# A nanobody against ThiS, swap by swap

ThiS is a small sulfur carrier protein of thiamine biosynthesis, and this version comes from Eubacteriales. The site combines a polar stretch of strand and loop near its N-terminus with a neighbouring hydrophobic patch.

Target sequence: MEIILNGEKETVAGDTTVSGLLAGLELNPDIVTVSLNGRMLAREAFAASSLQPGDRVDIILFMGGGL

Starting nanobody: EVQLQASGGGLVQAGGSLRLSCAASGRTLSKMSVAWFRQAPGKEREFVTAISRKSGSTSYTDSVKGRFTISRDNAKNTVYLEMNSLKPEDTAVYYCATTIFSNLDRLANPANYYYWGQGTQVTVSS

In silico complex, binder last:
Amino acid sequence: MEIILNGEKETVAGDTTVSGLLAGLELNPDIVTVSLNGRMLAREAFAASSLQPGDRVDIILFMGGGL
Amino acid sequence: EVQLQASGGGLVQAGGSLRLSCAASGRTLSKMSVAWFRQAPGKEREFVTAISRKSGSTSYTDSVKGRFTISRDNAKNTVYLEMNSLKPEDTAVYYCATTIFSNLDRLANPANYYYWGQGTQVTVSS
Repeated sequence: MEIILNGEKETVAGDTTVSGLLAGLELNPDIVTVSLNGRMLAREAFAASSLQPGDRVDIILFMGGGL
Repeated sequence: EVQLQASGGGLVQAGGSLRLSCAASGRTLSKMSVAWFRQAPGKEREFVTAISRKSGSTSYTDSVKGRFTISRDNAKNTVYLEMNSLKPEDTAVYYCATTIFSNLDRLANPANYYYWGQGTQVTVSS
């Protein structure tokens, strides 16, 4: 299926969760904030949040680098 | 833990060549957009070049076009910067960094990069 990741088209498996997306991108969930369709997603909800075709996912670096 | 390691810097005369390497442990570089940035003393970190994770397309800052080439060796989990026709103004610490952005216009902004390597010094004498 196709989603919009940080404003760009991204192809993911049809049963991908937000946790699965982060793992596939090799991103540590502790350094990012995730917005799903304009709503901030609590970290506890990452594993239960299934992606749908056309979903907008924004992954924002929350640490700013350096450490 | 992710570590990026930039290496291959050194002292070279103007007109010379160097190849920098960006290697990763714990991360698969072929899944990432990779960029080289450089920082001269007293200046801001500036974009040099990037290679996109999706298309493999490359982007270069104007001052290095035709002289520098970014490439990827997936078997070695390494990204290279081939630097030819070096000039004294290329003197800087060179850093590699990775991001999930894939559009070339996003790859030049250092704020879009999630992981950074330690730098390697390049010094070009006249």

Residues are numbered sequentially along each chain, without an antibody numbering scheme. All structures and effects of swaps described here come from computational prediction, and none is measured.

On the target, the polar stretch runs from Asn6 to Glu10. Leu5, Leu25, Leu27, Ile31, Val32, Ile59 and Leu61 supply the hydrophobic surface, with Glu26 alongside. The starting binder meets Glu26 with CDR1, Glu10 with CDR2, and much of the rest with CDR3. Each trial is compared with the parent, the best design up to that point.

## The target's acidic residues and their surroundings

Trial 1 swaps binder Arg27 to Gln, Phe101 to Ile and Ser102 to Lys. Predicted affinity is higher. Lys102 keeps serine's backbone hydrogen bond to target Glu8, and its long, positive side chain also reaches the backbone of target Lys9 and forms a salt bridge with Glu10, contacts that binder Lys54 gives up. Ile101 rests against target Asn6 as phenylalanine did, while Gln27 largely loses arginine's hold on target Glu26. Lys102 is a plausible contributor, but no swap is tested alone. All three carry forward in the new parent.

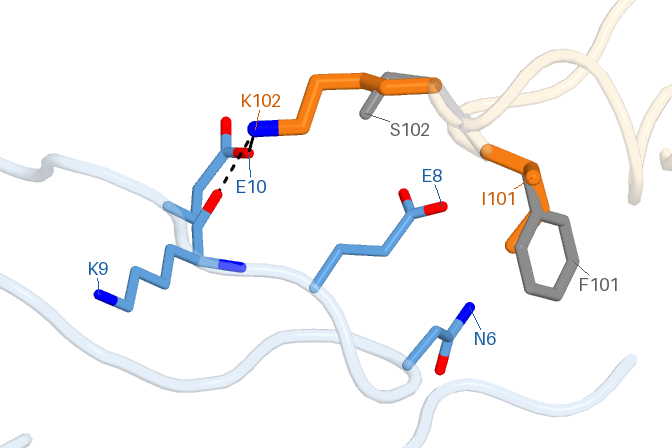
Binder Ser102 to Lys and Phe101 to Ile beside target Asn6, Glu8, Lys9 and Glu10, with old side chains gray, new ones orange and target residues blue. The close-ups each come from a single predicted structure, whose polar contacts are dashed; a bond that most other predictions lack is treated as absent in the text.

Trial 2 changes binder Thr28 to Phe, in CDR1, and predicted affinity is much lower. Threonine hydrogen-bonds to target Glu26 through both backbone and side chain, whereas phenylalanine only leans against it. The salt bridge from binder Lys31 to Glu26 also disappears. A bulky ring probably makes a poor substitute for a small hydroxyl beside this carboxylate.

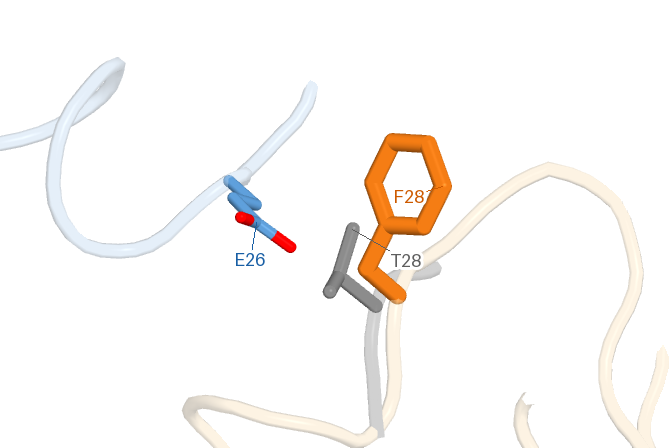
Binder Thr28 to Phe, with the two versions overlaid beside target Glu26.

In trial 3, binder Asn103 to Arg, in CDR3, gives lower predicted affinity. Both residues lie against target Glu8 and bond to it through their backbone. Arginine gains no salt bridge despite the nearby acid, and the unchanged contacts do not explain the drop.

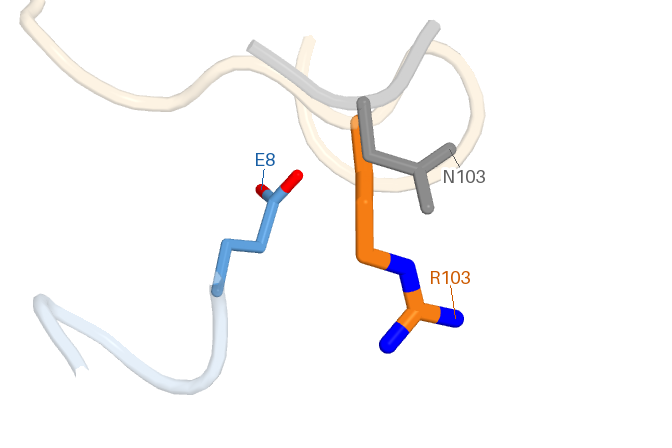
Binder Asn103 to Arg next to target Glu8.

Trial 4 combines binder Gln27 to Glu, Tyr113 to Gln and Tyr115 to Phe. Predicted affinity is far lower, and the complex has no reliable modelled arrangement. In the parent, Gln27 and Tyr113 only graze the target, while Tyr115 covers target Ile31 and hydrogen-bonds to the backbone of target Asn28. Phenylalanine lacks the hydroxyl for that bond, and the new glutamate may repel target Glu26, but these effects cannot be separated.

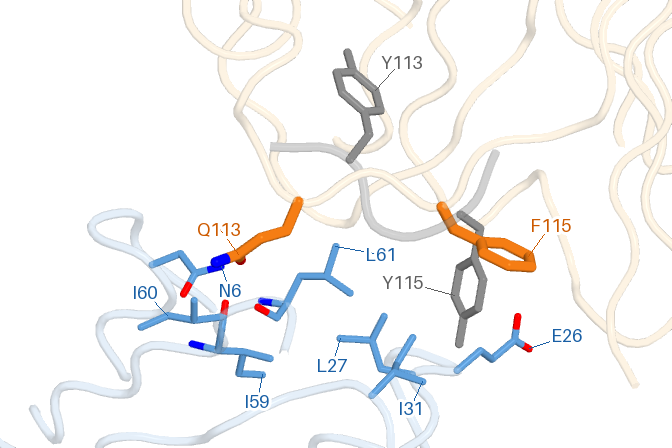
Binder Tyr115 to Phe and Tyr113 to Gln, overlaid on the parent's pose near target Leu27, Ile31, Ile59 and Leu61.

Trial 5 makes binder Ser30 to Tyr, Lys31 to Leu and Ile100 to Leu, for a lower predicted affinity. The binder shifts on the target. Tyr30 makes only glancing contact, and Leu31 trades a salt bridge with target Glu26 for packing against Leu25 and Glu26. Leu100 keeps target Leu25 and Leu27 and reaches Ile59 and Leu61, but leaves Leu5. Hydrogen bonds from binder Thr28's backbone to target Glu26 and from binder Tyr114 to target Asn6 are lost. The added packing may not repay these polar losses.

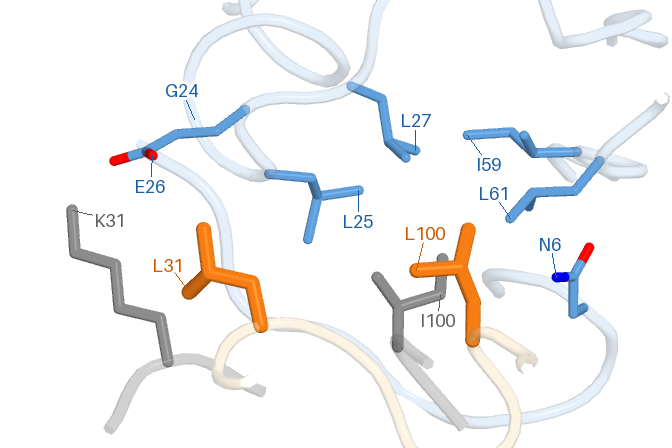
Binder Ile100 to Leu and Lys31 to Leu among target Leu25, Glu26, Leu27, Ile59 and Leu61.

Trial 6 swaps binder Thr28 to Asn, Arg53 to Asn and Lys102 to Arg. The result is a much lower predicted affinity, with no dependable pose. In the parent, Thr28 bonds to target Glu26, and both Arg53 and Lys102 pair with target Glu10. Asn53 removes a positive charge, while the other swaps keep polarity or charge but alter shape. Any of them could be responsible.

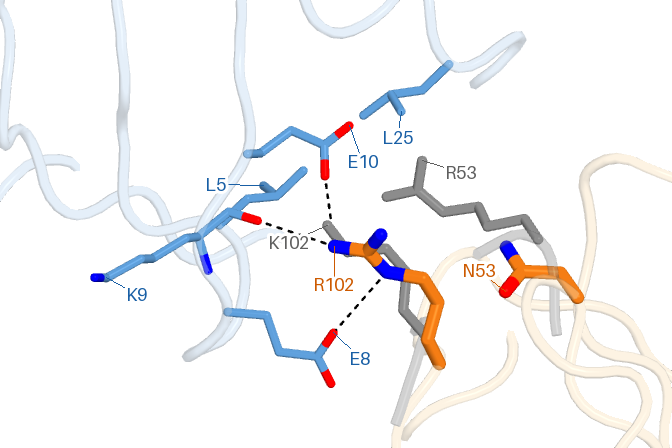
Binder Lys102 to Arg and Arg53 to Asn near target Glu8, Lys9 and Glu10.

With binder Asn103 to Lys in trial 7, predicted affinity is about the same, and the parent stays. Lysine preserves the backbone bond and packing with target Glu8. A backbone bond needs no particular side chain, which may explain the tolerance, though not why arginine fares worse.

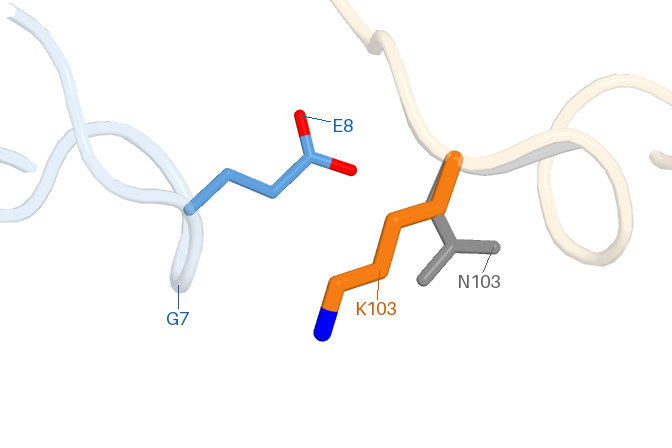
Binder Asn103 to Lys beside target Gly7 and Glu8.

Trial 8 shortens binder Arg53 to Ala, in CDR2. Predicted affinity is sharply lower, and the binder's placement becomes uncertain. Alanine has neither the reach nor the charge for arginine's salt bridge with target Glu10. This single swap suggests that the bridge matters even with Lys102 present, and that its loss could account for trial 6.

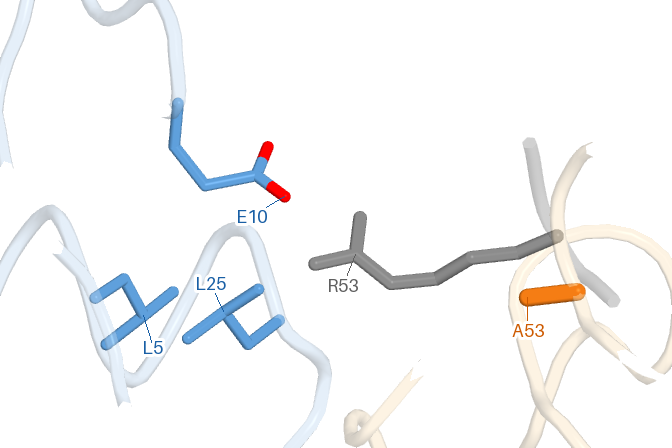
Binder Arg53 to Ala near target Leu5, Glu10 and Leu25.

## CDR3 and the hydrophobic patch

Trial 9 exchanges binder Ile101 to Leu, and predicted affinity comes out lower. The side chain's contact moves from target Asn6 to Glu8, and binder Tyr114 stops packing against target Ile59. Isoleucine branches closer to the backbone and may shape the loop differently, but the contacts alone give no firm reason.

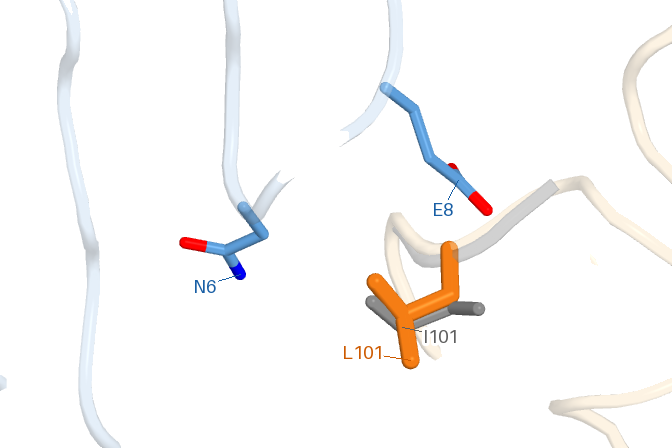
Binder Ile101 to Leu with target Asn6 and Glu8.

Trial 10, binder Ile100 to Phe, gives higher predicted affinity. Isoleucine touches target Leu5, Leu25 and Leu27, and the ring keeps these while extending to Asn6 and Ile59. Binder Tyr115 also gains target Leu27, although binder Ile101 leaves Asn6. The larger nonpolar side chain probably fills the patch more completely. This design becomes the parent.

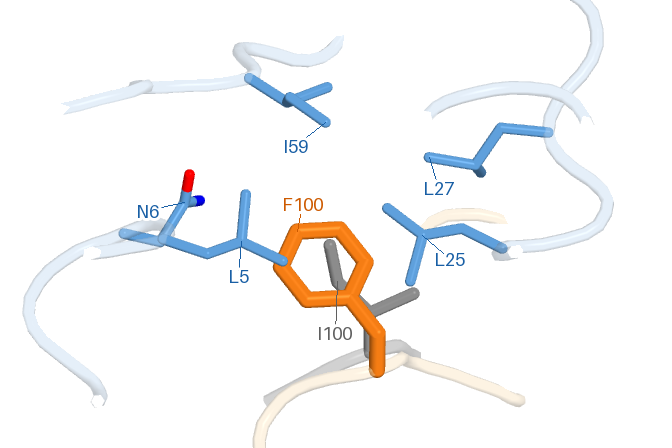
Binder Ile100 to Phe among target Leu5, Asn6, Leu25, Leu27 and Ile59.

Trial 11 takes binder Phe100 to Tyr. Predicted affinity is far lower, and no trustworthy pose emerges. The only addition is a hydroxyl, on a ring that sits mostly among the target's leucines and Ile59. That group may be too large for the space, or be buried without a hydrogen-bond partner.

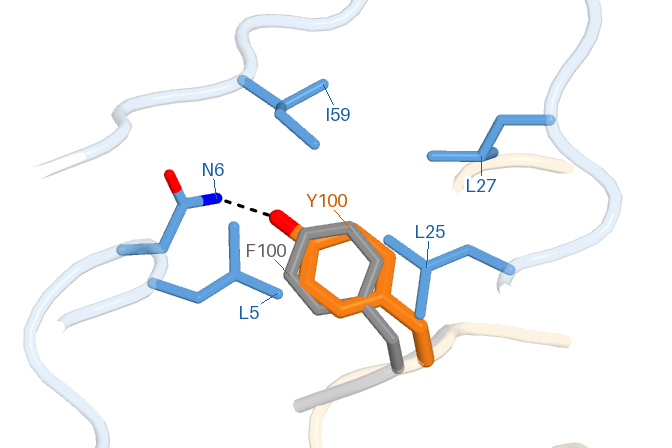
Binder Phe100 to Tyr with target Leu5, Asn6, Leu25, Leu27 and Ile59.

## The polar stretch around target Glu8

Trial 12 repeats binder Asn103 to Lys on the current parent, leaving predicted affinity essentially unchanged. Asparagine's side chain hydrogen-bonds to target Glu8 in this parent. Lysine loses that bond but keeps the backbone bond and packing, and binder Arg106 gains packing against Glu8. The side-chain bond seems dispensable, but with nothing gained, Asn103 stays.

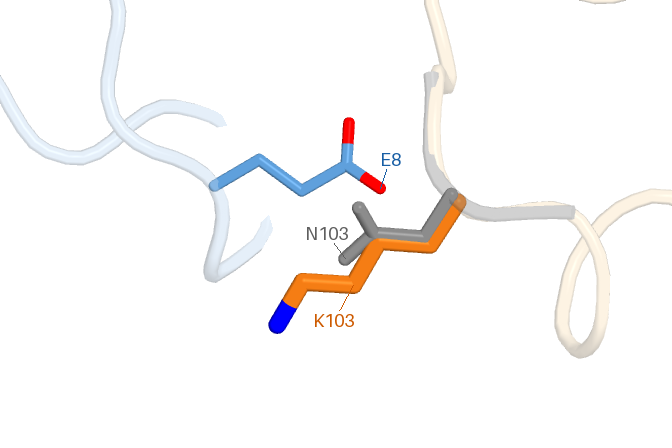
Binder Asn103 to Lys against target Glu8.

In trial 13, binder Arg106 to Trp makes predicted affinity much lower. Arginine hydrogen-bonds to the backbone of target Asn6 and forms a salt bridge with Glu8. Tryptophan holds no lasting contact with the target. This polar edge appears to suit a flexible, charged donor better than a rigid aromatic group.

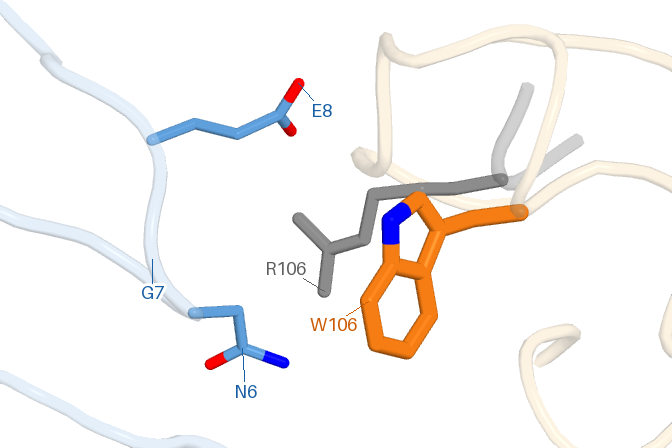
Binder Arg106 to Trp near target Asn6, Gly7 and Glu8.

Trial 14 swaps binder Gln27 to Arg, Lys31 to Leu and Lys102 to Ser. Predicted affinity is far lower, with the pose left unresolved. In this parent, Gln27 and Lys31 only brush target Glu26, whereas Lys102 spans target Glu8, Lys9 and Glu10. Serine cannot replace its salt bridge, making it a likely suspect. However, the starting design binds in the model with both Arg27 and Ser102, and Leu31 also appears in trial 5, so the cause remains open.

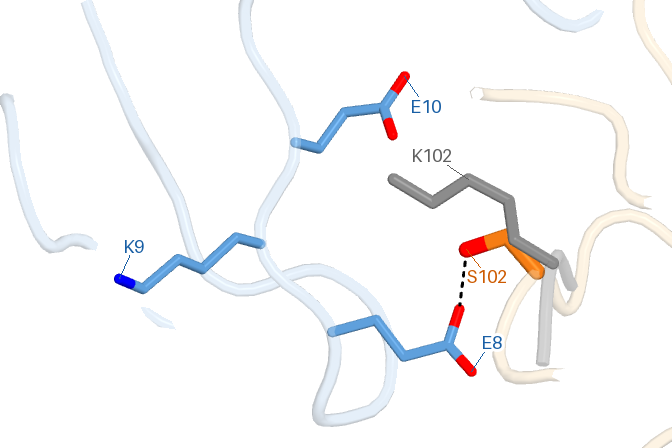
Binder Lys102 to Ser beside target Glu8, Lys9 and Glu10.

## Around target Ile59 and Glu26

Trial 15 changes binder Tyr114 to Arg, in CDR3. Predicted affinity is much lower, and the model cannot place the binder with confidence. Tyrosine lies against target Leu27, Val32, Ile59 and Leu61 and hydrogen-bonds to Asn6 and the backbone of Ile59. Arginine can donate hydrogen bonds, but probably matches this nonpolar surface poorly in both shape and charge.

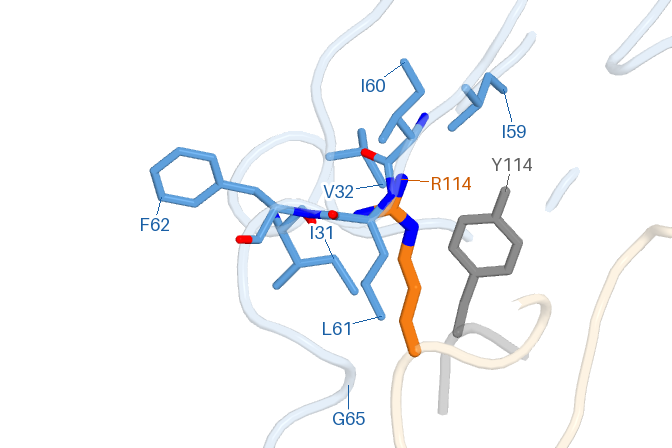
Binder Tyr114 to Arg, overlaid on the parent's pose near target Ile31, Val32, Ile59 and Leu61.

For trial 16, binder Tyr114 to Ηis, predicted affinity is far lower. Of tyrosine's contacts, histidine retains only the packing against target Leu61. Aromatic character alone seems insufficient. Together, the swaps here suggest that the site needs a large ring with a hydrogen-bonding group at its tip.

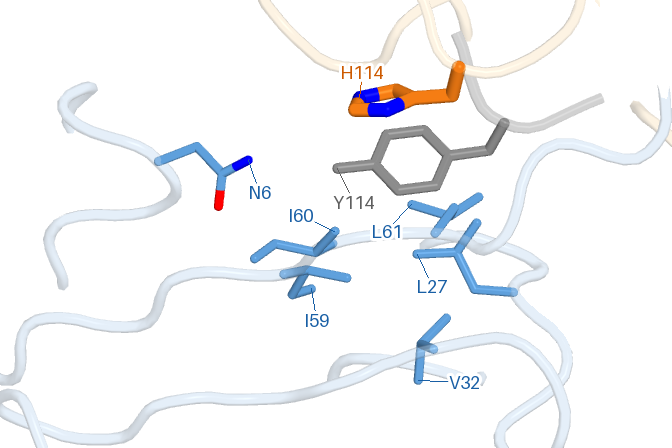
Binder Tyr114 to His among target Asn6, Leu27, Val32, Ile59 and Leu61.

Trial 17 swaps binder Gln27 to His, in CDR1, and predicted affinity is little changed. Histidine forms a hydrogen bond with target Glu26, which glutamine hardly reaches, and binder Met32 gains packing against the same residue. At the interface rim, such contacts may do little more than replace interactions with water. The parent is kept.

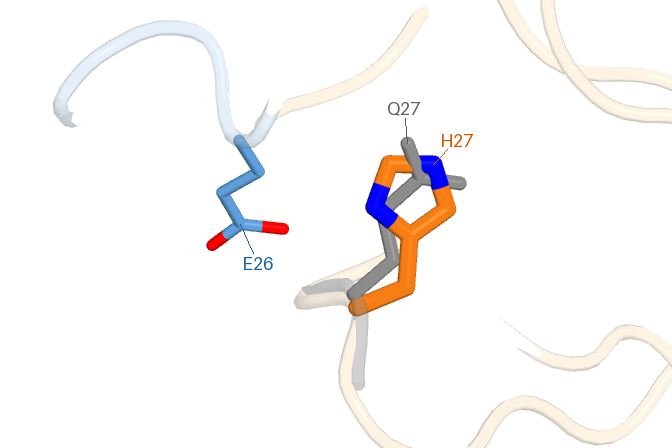
Binder Gln27 to His beside target Glu26.

## The complex and what ThiS favors

The best design is the one from trial 10, with a confidently modelled interface and a much higher predicted affinity than the start. It carries Arg27 to Gln, Ile100 to Phe, Phe101 to Ile and Ser102 to Lys.

Final nanobody: EVQLQASGGGLVQAGGSLRLSCAASGQTLSKMSVAWFRQAPGKEREFVTAISRKSGSTSYTDSVKGRFTISRDNAKNTVYLEMNSLKPEDTAVYYCATTFIKNLDRLANPANYYYWGQGTQVTVSS

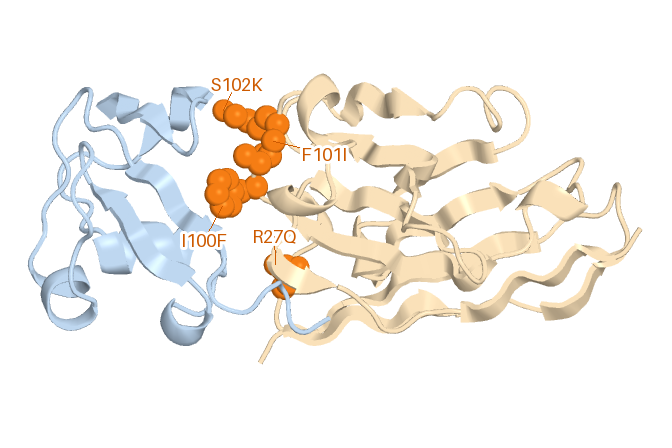
The whole final complex, with the target pale blue, the binder pale orange and side chains that differ from the start as orange spheres.

The predictions favor an aromatic core. Binder position 100 does best with phenylalanine against target Leu5, Leu25, Leu27 and Ile59, and position 114 with tyrosine, which both packs and hydrogen-bonds. Binder Tyr115 extends this core over target Ile31, though it is never tested alone.

Around that core, they favor polar partners for the target's glutamates: binder Arg53 for Glu10, Arg106 for Glu8 and the small Thr28 for Glu26. Binder Lys102 also pairs with Glu10, but its support comes only from combined swaps. Isoleucine is preferred to leucine at binder position 101, while position 27 accepts glutamine or histidine, and 103 asparagine or lysine.

On the binder, the predictions argue against a hydroxyl on the ring at 100, a smaller or charged residue at 114, bulky aromatics at 28 or 106, arginine at 103, and removing the positive side chain at 53.